An arginine on a helix, next to an exposed β-strand, is the landmark of this site on a HORMA domain-containing protein from Xylariales. The binder is a 68-residue miniprotein. All structures and binding effects here come from calculation, with no experiment behind them.

Target sequence: MEFTAEIRLVRLKEGHSIVEAAFSEAFRESLAVTALCAGYDGGHHAVFQCTDEPDLLAIVGYHNHEYPDADKLSSRIFELLTNVELLNVKLEAVQLALDSENIAILFSESQPADADSLPGKGDWSVSVPEGVNDHASEQTKRTWVHIVTSEDADRLSQIGSIKRFSKVMESRIVSQDAE

Starting binder: GKLVIDISYFPQEEEVRVIVEIKGDKIIITFIDDDGNESKLEIDYDPNDPENTQLFDSAEDAIDRYSR

Predicted complex (target, then binder):
């Protein structure tokens, strides 16, 4: 099986919210199925909501590209959402996000000066515009994706435009191993 | 065996426990909320659908890995 660490940016369609029962029911089914399809890393996924744009969500976790239609088994959620962008991102950045309650993300077309001295984790990612087969192109657009915890957000905002997110939902496989 | 997935909602810290089992030709997914209310989703095996067979293989692997 092959998988990548991802951030999927989506927007709630007009008239929908993350607190409605229809969203909660559709999304928990989607997360359960996705965890089964991507579960080699404990099936850990999270949903973040942008604080300044409450309809903007970031779904963070892993995607197994050997199952390109696994999303069909969870397609109810996409009746409530519009896809914006799928980013294949650095594993350590996704791990930082999954371990954090509040984060800030810089999306940039250029590498920040002194990127290695910045807090958090950043690297080049490949973005796939909406409506394009995500693995059919070697590179459609490269985006620097840099993630920090919220305590470091002001340092990152000095470099460029950031979006701030709060975790609203999280799923993971519970290990039954005693160690 | 069975697989257990926890889903947490923030900031209220509400939880849903998800229990995944394979019984015969079905994956059975049970959702249990904080009040003990249950609901179920069932997925039937379809050997003519490659995505379905891959889901079953992945579910078997996950149950084997995490239920021991």

That arginine is the target's Arg28. The binder's first strand pairs with the target's Val168 to Val174 stretch, its sheet faces the Arg28 helix, and its own helix reaches the target's Leu36, Tyr67 and Leu73. Every substitution is in the binder, and each trial is built on and compared with the incumbent, the best design so far.

Trial 1 combines Phe10Glu with Gln54Ile and is predicted to bind far worse. Phe10, in the loop after the first strand, lay against the target's Lys167, Val168 and Glu170, while helix residue Gln54 only grazed Tyr67. The variant has no reliable pose, so neither substitution can be singled out.

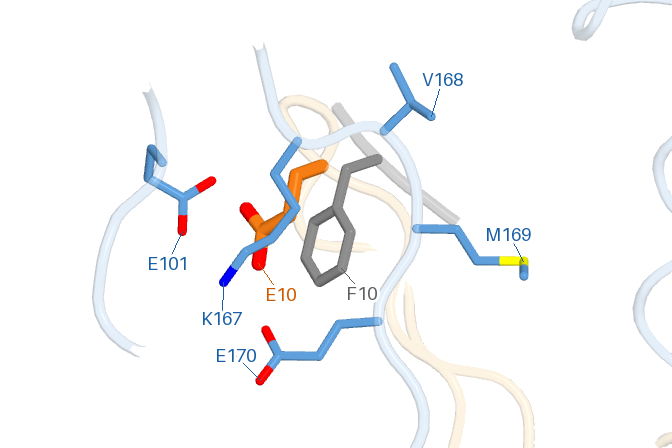
Phe10Glu near the target's Lys167, Val168 and Glu170, with the old side chain gray, the new one orange and target residues blue. Dashes in these pictures mark polar contacts in a single prediction; the text goes by what most predictions agree on, which may be fewer bonds.

Trial 2 makes Ile7Lys, Tyr9Asn and Ala59Leu, and the predicted effect is strongly negative. On the first strand, Ile7 rested on the target's Arg28 and Ser171, and Tyr9 on Met169. No trustworthy pose emerges, but a lysine beside Arg28 could be repelled, and leucine may crowd the spot where the helix's Ala59 brushed the target's Leu36.

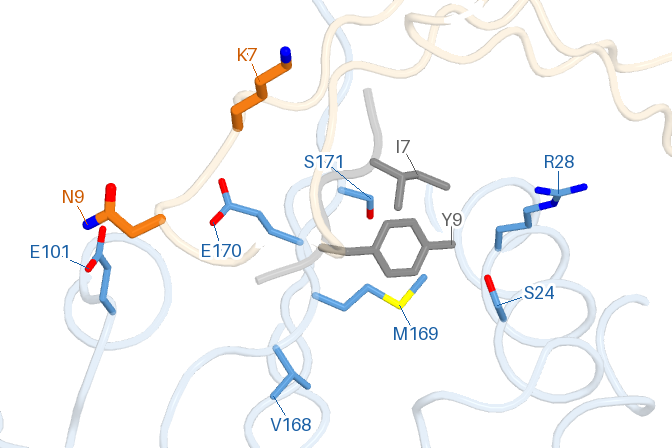
Tyr9Asn and Ile7Lys, laid onto the earlier pose, near the target's Ser24, Arg28 and Met169.

In trial 3, Phe31Lys, Glu51Trp and Gln54Val are computed to be unfavorable. Phe31, on the third strand, covered the target's Arg28, Glu29 and Ala32; lysine keeps only Arg28 and brings a like charge close to it, a plausible cost. The pose shifts, helix position 51 moves from the target's Lys72 to Cys37, and Val54 finds no lasting partner.

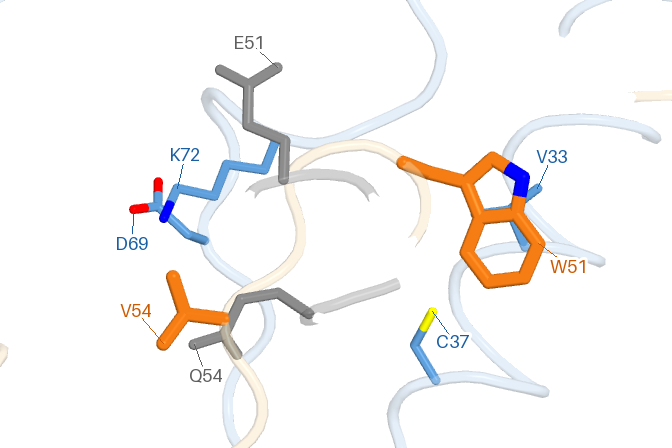
Glu51Trp and Gln54Val near the target's Cys37 and Lys72, with the old binder laid onto the new pose.

With Leu3Glu, Ser58Arg and Ala59Ile, trial 4 is predicted to bind much more weakly. Leu3 on the first strand touched the target's Ile173, and Ser58 on the helix hydrogen-bonded to the backbone of Leu36. Larger side chains may not fit at 58 and 59, though without a dependable pose this is conjecture.

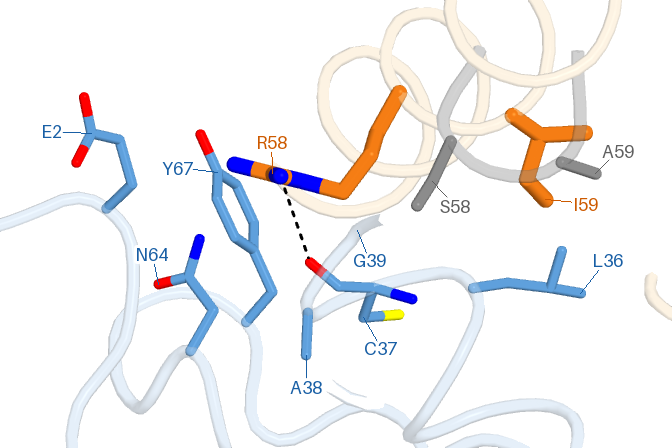
Ser58Arg and Ala59Ile near the target's Leu36, Cys37 and Tyr67.

Trial 5 pairs Ser8Arg with Pro11Val, and the predicted effect is positive. Arg8 keeps serine's backbone hydrogen bond to the target's Glu170. In the loop, where proline had no consistent contact, Val11 meets the target's Val19, and neighboring Gln12 gains a hydrogen bond to the backbone of the target's Ile18. Removing proline may let the loop settle, although arginine could also suit the acidic surroundings. Both substitutions enter the incumbent.

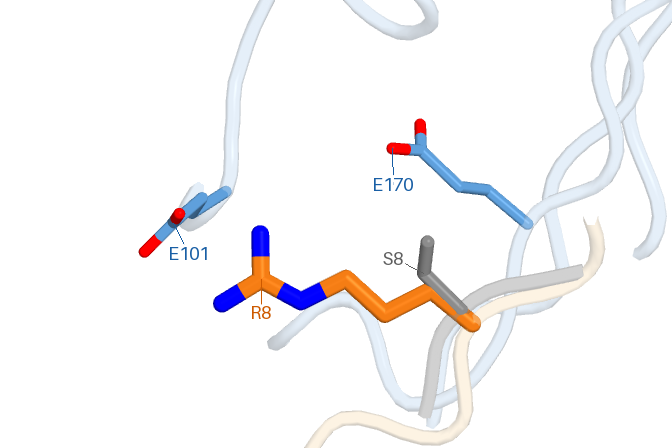
Ser8Arg near the target's Glu101 and Glu170.

Trial 6, Glu51Pro with Leu55Gln, is predicted to bind worse. Glu51 formed a salt bridge with the target's Lys72, and Leu55 lay on Leu73. In a shifted pose, proline sits against Cys37 and Leu73, while glutamine merely skims Asn64. Losing a hydrophobic contact may matter, as may putting proline in a helix.

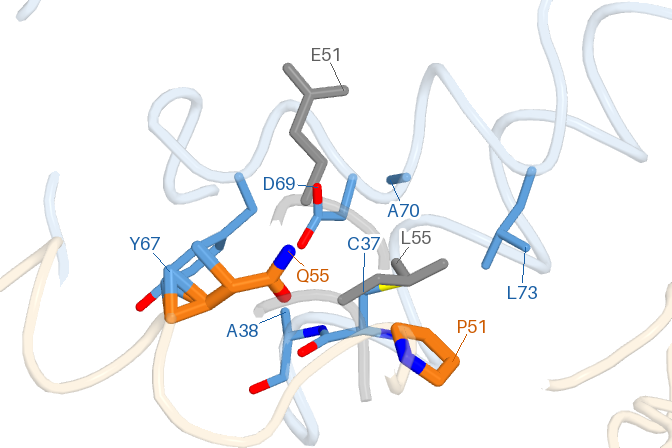
Glu51Pro and Leu55Gln near the target's Cys37, Tyr67 and Leu73, with the old binder laid onto the new pose.

Asp6Glu and Tyr9Asp, in trial 7, are computed to be favorable. Glu6 repeats aspartate's contacts with the target's Arg172 and Val174. Tyr9 lay on Ser24 and Met169, whereas Asp9 keeps Met169 and forms a salt bridge with Arg28. The binder's Arg8 also gains a salt bridge with Glu170. Charge pairing is the likely benefit, though the substitutions are not tested apart, and both are carried forward.

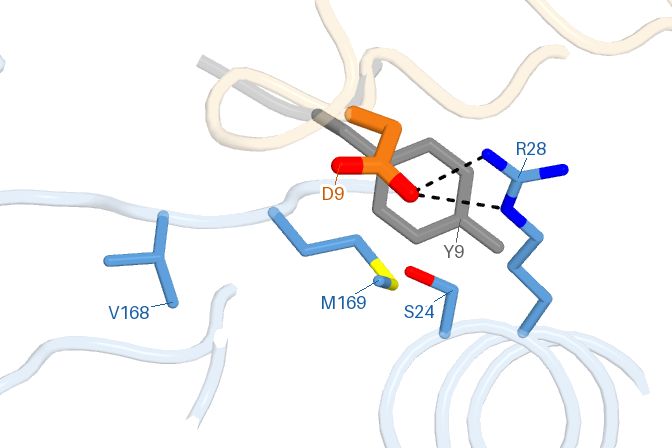
Tyr9Asp near the target's Ser24, Arg28 and Met169.

Trial 8 introduces Asp9Ser and Phe31Ala and is predicted to bind far more weakly. Serine gives up the salt bridge to the target's Arg28, and alanine still touches Arg28 but no longer reaches Glu29 or Ala32. Either lost charge or lost nonpolar cover could be responsible.

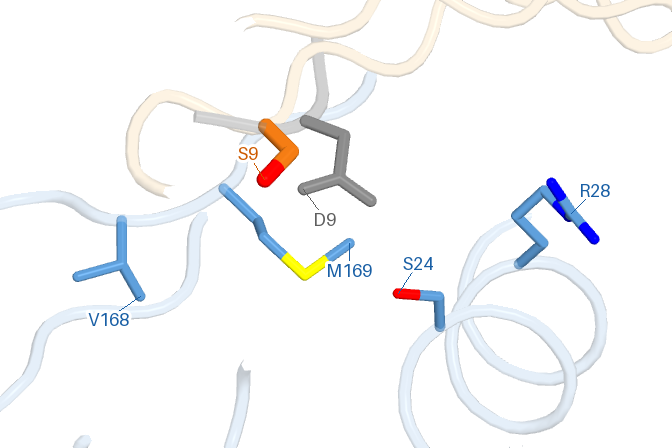
Asp9Ser near the target's Arg28, Val168 and Met169.

For trial 9, with Glu14Ile, Val18Phe and Arg68Tyr, the predicted effect is strongly negative. On the second strand, Ile14 cannot keep glutamate's salt bridge to the target's Arg28. Phe18 takes up Arg28, Glu29 and Ala32 as the binder's Phe31 loses Arg28 and Ala32, suggesting that the rings compete for one surface. Terminal Tyr68 rests on Gln176, which arginine only brushed.

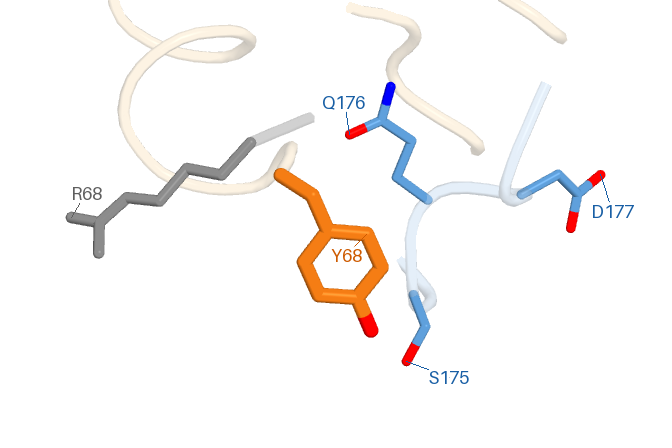
Arg68Tyr near the target's Ser175, Gln176 and Asp177.

Trial 10 makes Leu55Met and Ala59Val on the helix and is predicted to bind worse. Methionine keeps the target's Leu73 but trades Leu36 for Pro68, while valine presses more closely on Leu36 than alanine did. The contacts give no clear cause, although every enlargement of Ala59 has come in a poorer variant.

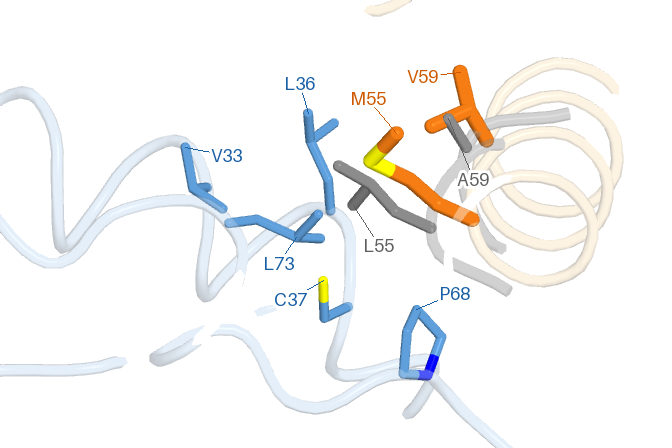
Leu55Met and Ala59Val near the target's Leu36, Pro68 and Leu73.

In trial 11, Ile7Val, Glu51Lys and Asp61Ala are computed to be highly unfavorable. The shorter valine hardly reaches the target's Arg28, Met169 and Ser171, and the binder's Asp9 loses its salt bridge to Arg28. On the helix, Lys51 drops the pairing with Lys72, and Ala61 loses a hydrogen bond to Tyr67. Any of these losses could contribute.

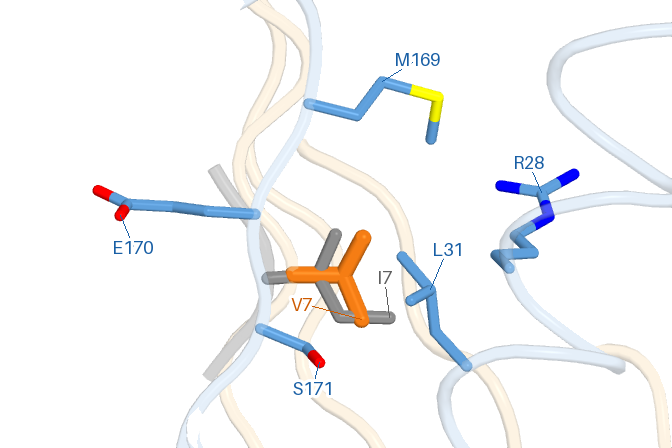
Ile7Val near the target's Arg28, Met169 and Ser171.

Trial 12 brings Ile29Phe, Ala62Leu and Ser67Gly, and is predicted to bind more tightly. From the third strand, Phe29 covers the target's Ala32, Val33 and Leu36, which isoleucine only skimmed. From the helix, Leu62 reaches Leu36, Tyr40 and Ile173, where alanine had no stable contact. Gly67, like serine, just grazes Gln176. Fuller burial of the hydrophobic patch around Leu36 probably explains the gain, and all three join the incumbent.

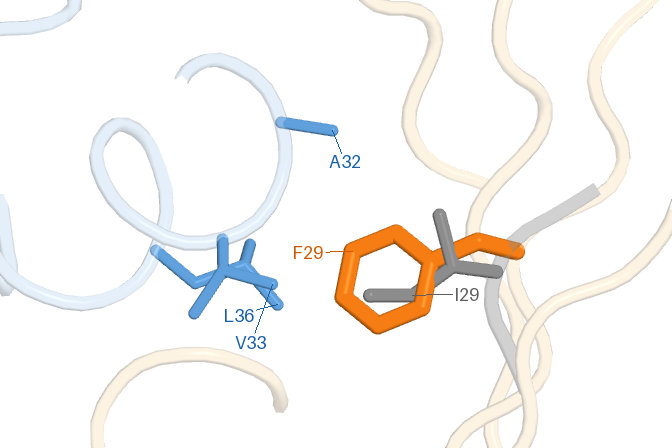
Ile29Phe near the target's Ala32, Val33 and Leu36.

Ile7Lys with Glu51Gln, trial 13, is predicted to bind much worse. Lys7 lies against the target's Arg28 and Leu31, leaving Met169 and Ser171, and the binder's Asp9 and Glu14 both lose their salt bridges to Arg28. Gln51 gives up Lys72. Since valine at 7 also came with a broken Asp9 bridge, isoleucine may help hold Arg28 in place.

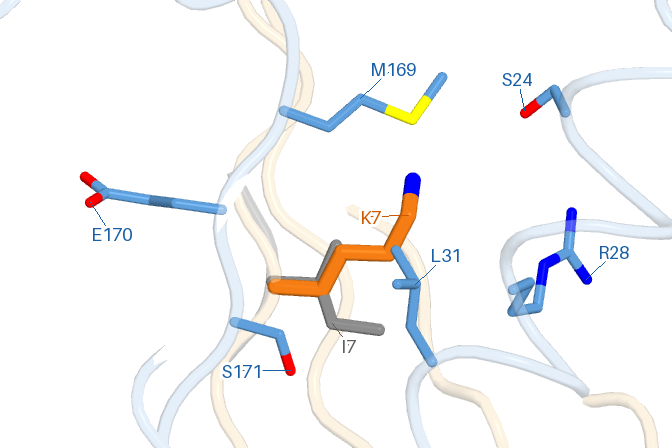
Ile7Lys near the target's Arg28, Leu31 and Met169.

Trial 14 combines Phe10Asp and Glu51Phe, and the predicted effect is neutral. Asp10 sheds most of the ring's contacts and nears the target's acidic Glu101, but keeps the backbone hydrogen bond to Val168. Phe51 replaces the Lys72 salt bridge with packing on Lys72 and Leu73. Unless opposing effects cancel, neither the ring nor that bridge is essential, so an acid at 10 does not readily explain trial 1. The incumbent stays.

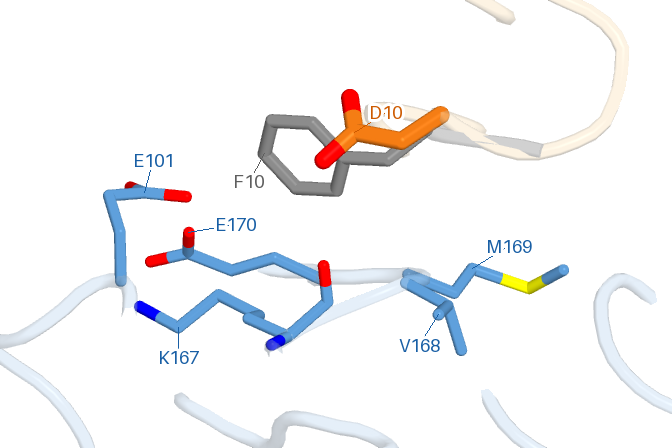
Phe10Asp near the target's Glu101, Lys167 and Val168.

With Phe10Arg and Phe29Leu, trial 15 is predicted to bind about as well as the incumbent, which is retained. Arg10 keeps the backbone bond to the target's Val168 and adds salt bridges to Glu101 and Glu170. Leu29 holds Ala32 but loses Val33 and Leu36. The changes may offset each other, or both may be minor.

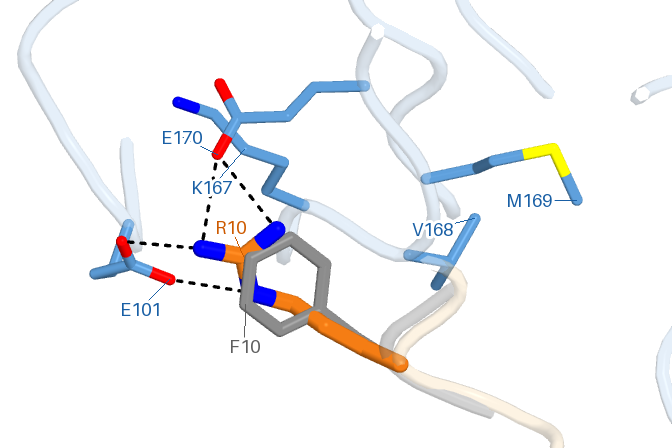
Phe10Arg near the target's Glu101, Val168 and Glu170.

Trial 16, Val4Asp with Gly67Asn, leaves predicted binding essentially unchanged and is not adopted. Asp4 keeps valine's packing and backbone hydrogen bond with the target's Val174, suggesting that the main chain does the work here. Asn67 adds a hydrogen bond to Gln176 without evident benefit.

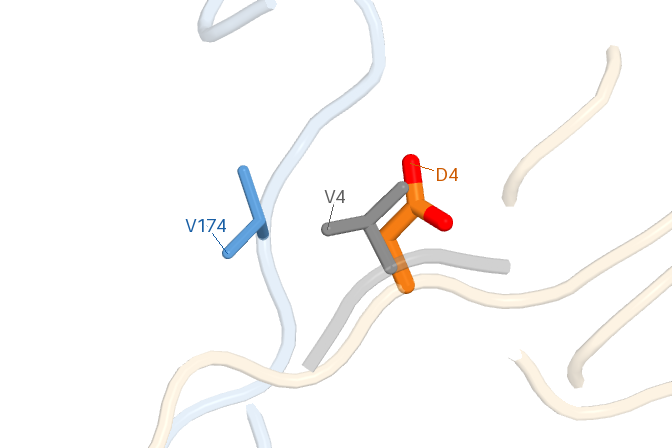
Val4Asp beside the target's Val174.

The best design overall comes from trial 12 and carries Asp6Glu, Ser8Arg, Tyr9Asp, Pro11Val, Ile29Phe, Ala62Leu and Ser67Gly. It is predicted to bind far better than the starting binder, with a confidently modelled interface.

Final binder: GKLVIEIRDFVQEEEVRVIVEIKGDKIIFTFIDDDGNESKLEIDYDPNDPENTQLFDSAEDLIDRYGR

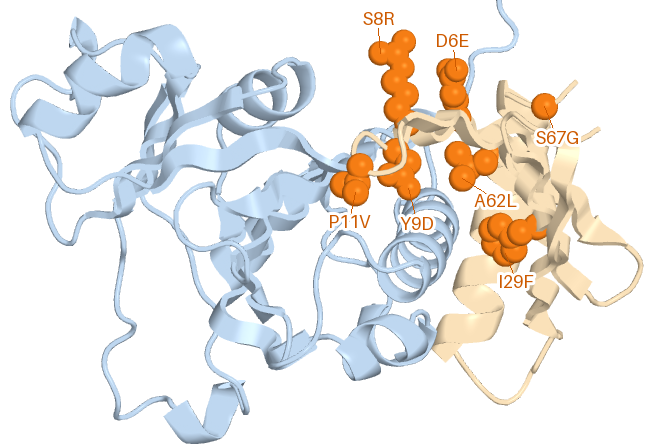
The final complex, with the target pale blue, the binder pale orange and side chains that differ from the start as orange spheres.

The predictions favor a binder whose positions 4, 6, 8 and 10 make backbone hydrogen bonds to the target's Val174, Arg172, Glu170 and Val168, with some freedom in the side chains. Around the target's Arg28, they favor acids at binder positions 9 and 14, isoleucine at 7 and phenylalanine at 31. The patch around the target's Leu36 suits substantial hydrophobic side chains, such as the binder's Phe29, Leu55 and Leu62, and the binder's Val11 extends nonpolar contact to the target's Val19.

Because substitutions always came in groups, the warnings are inferences too. The predictions disfavor lysine beside Arg28, removing its acidic partners, shrinking the binder's Ile7 or Phe31, and adding bulk at binder positions 18 and 59.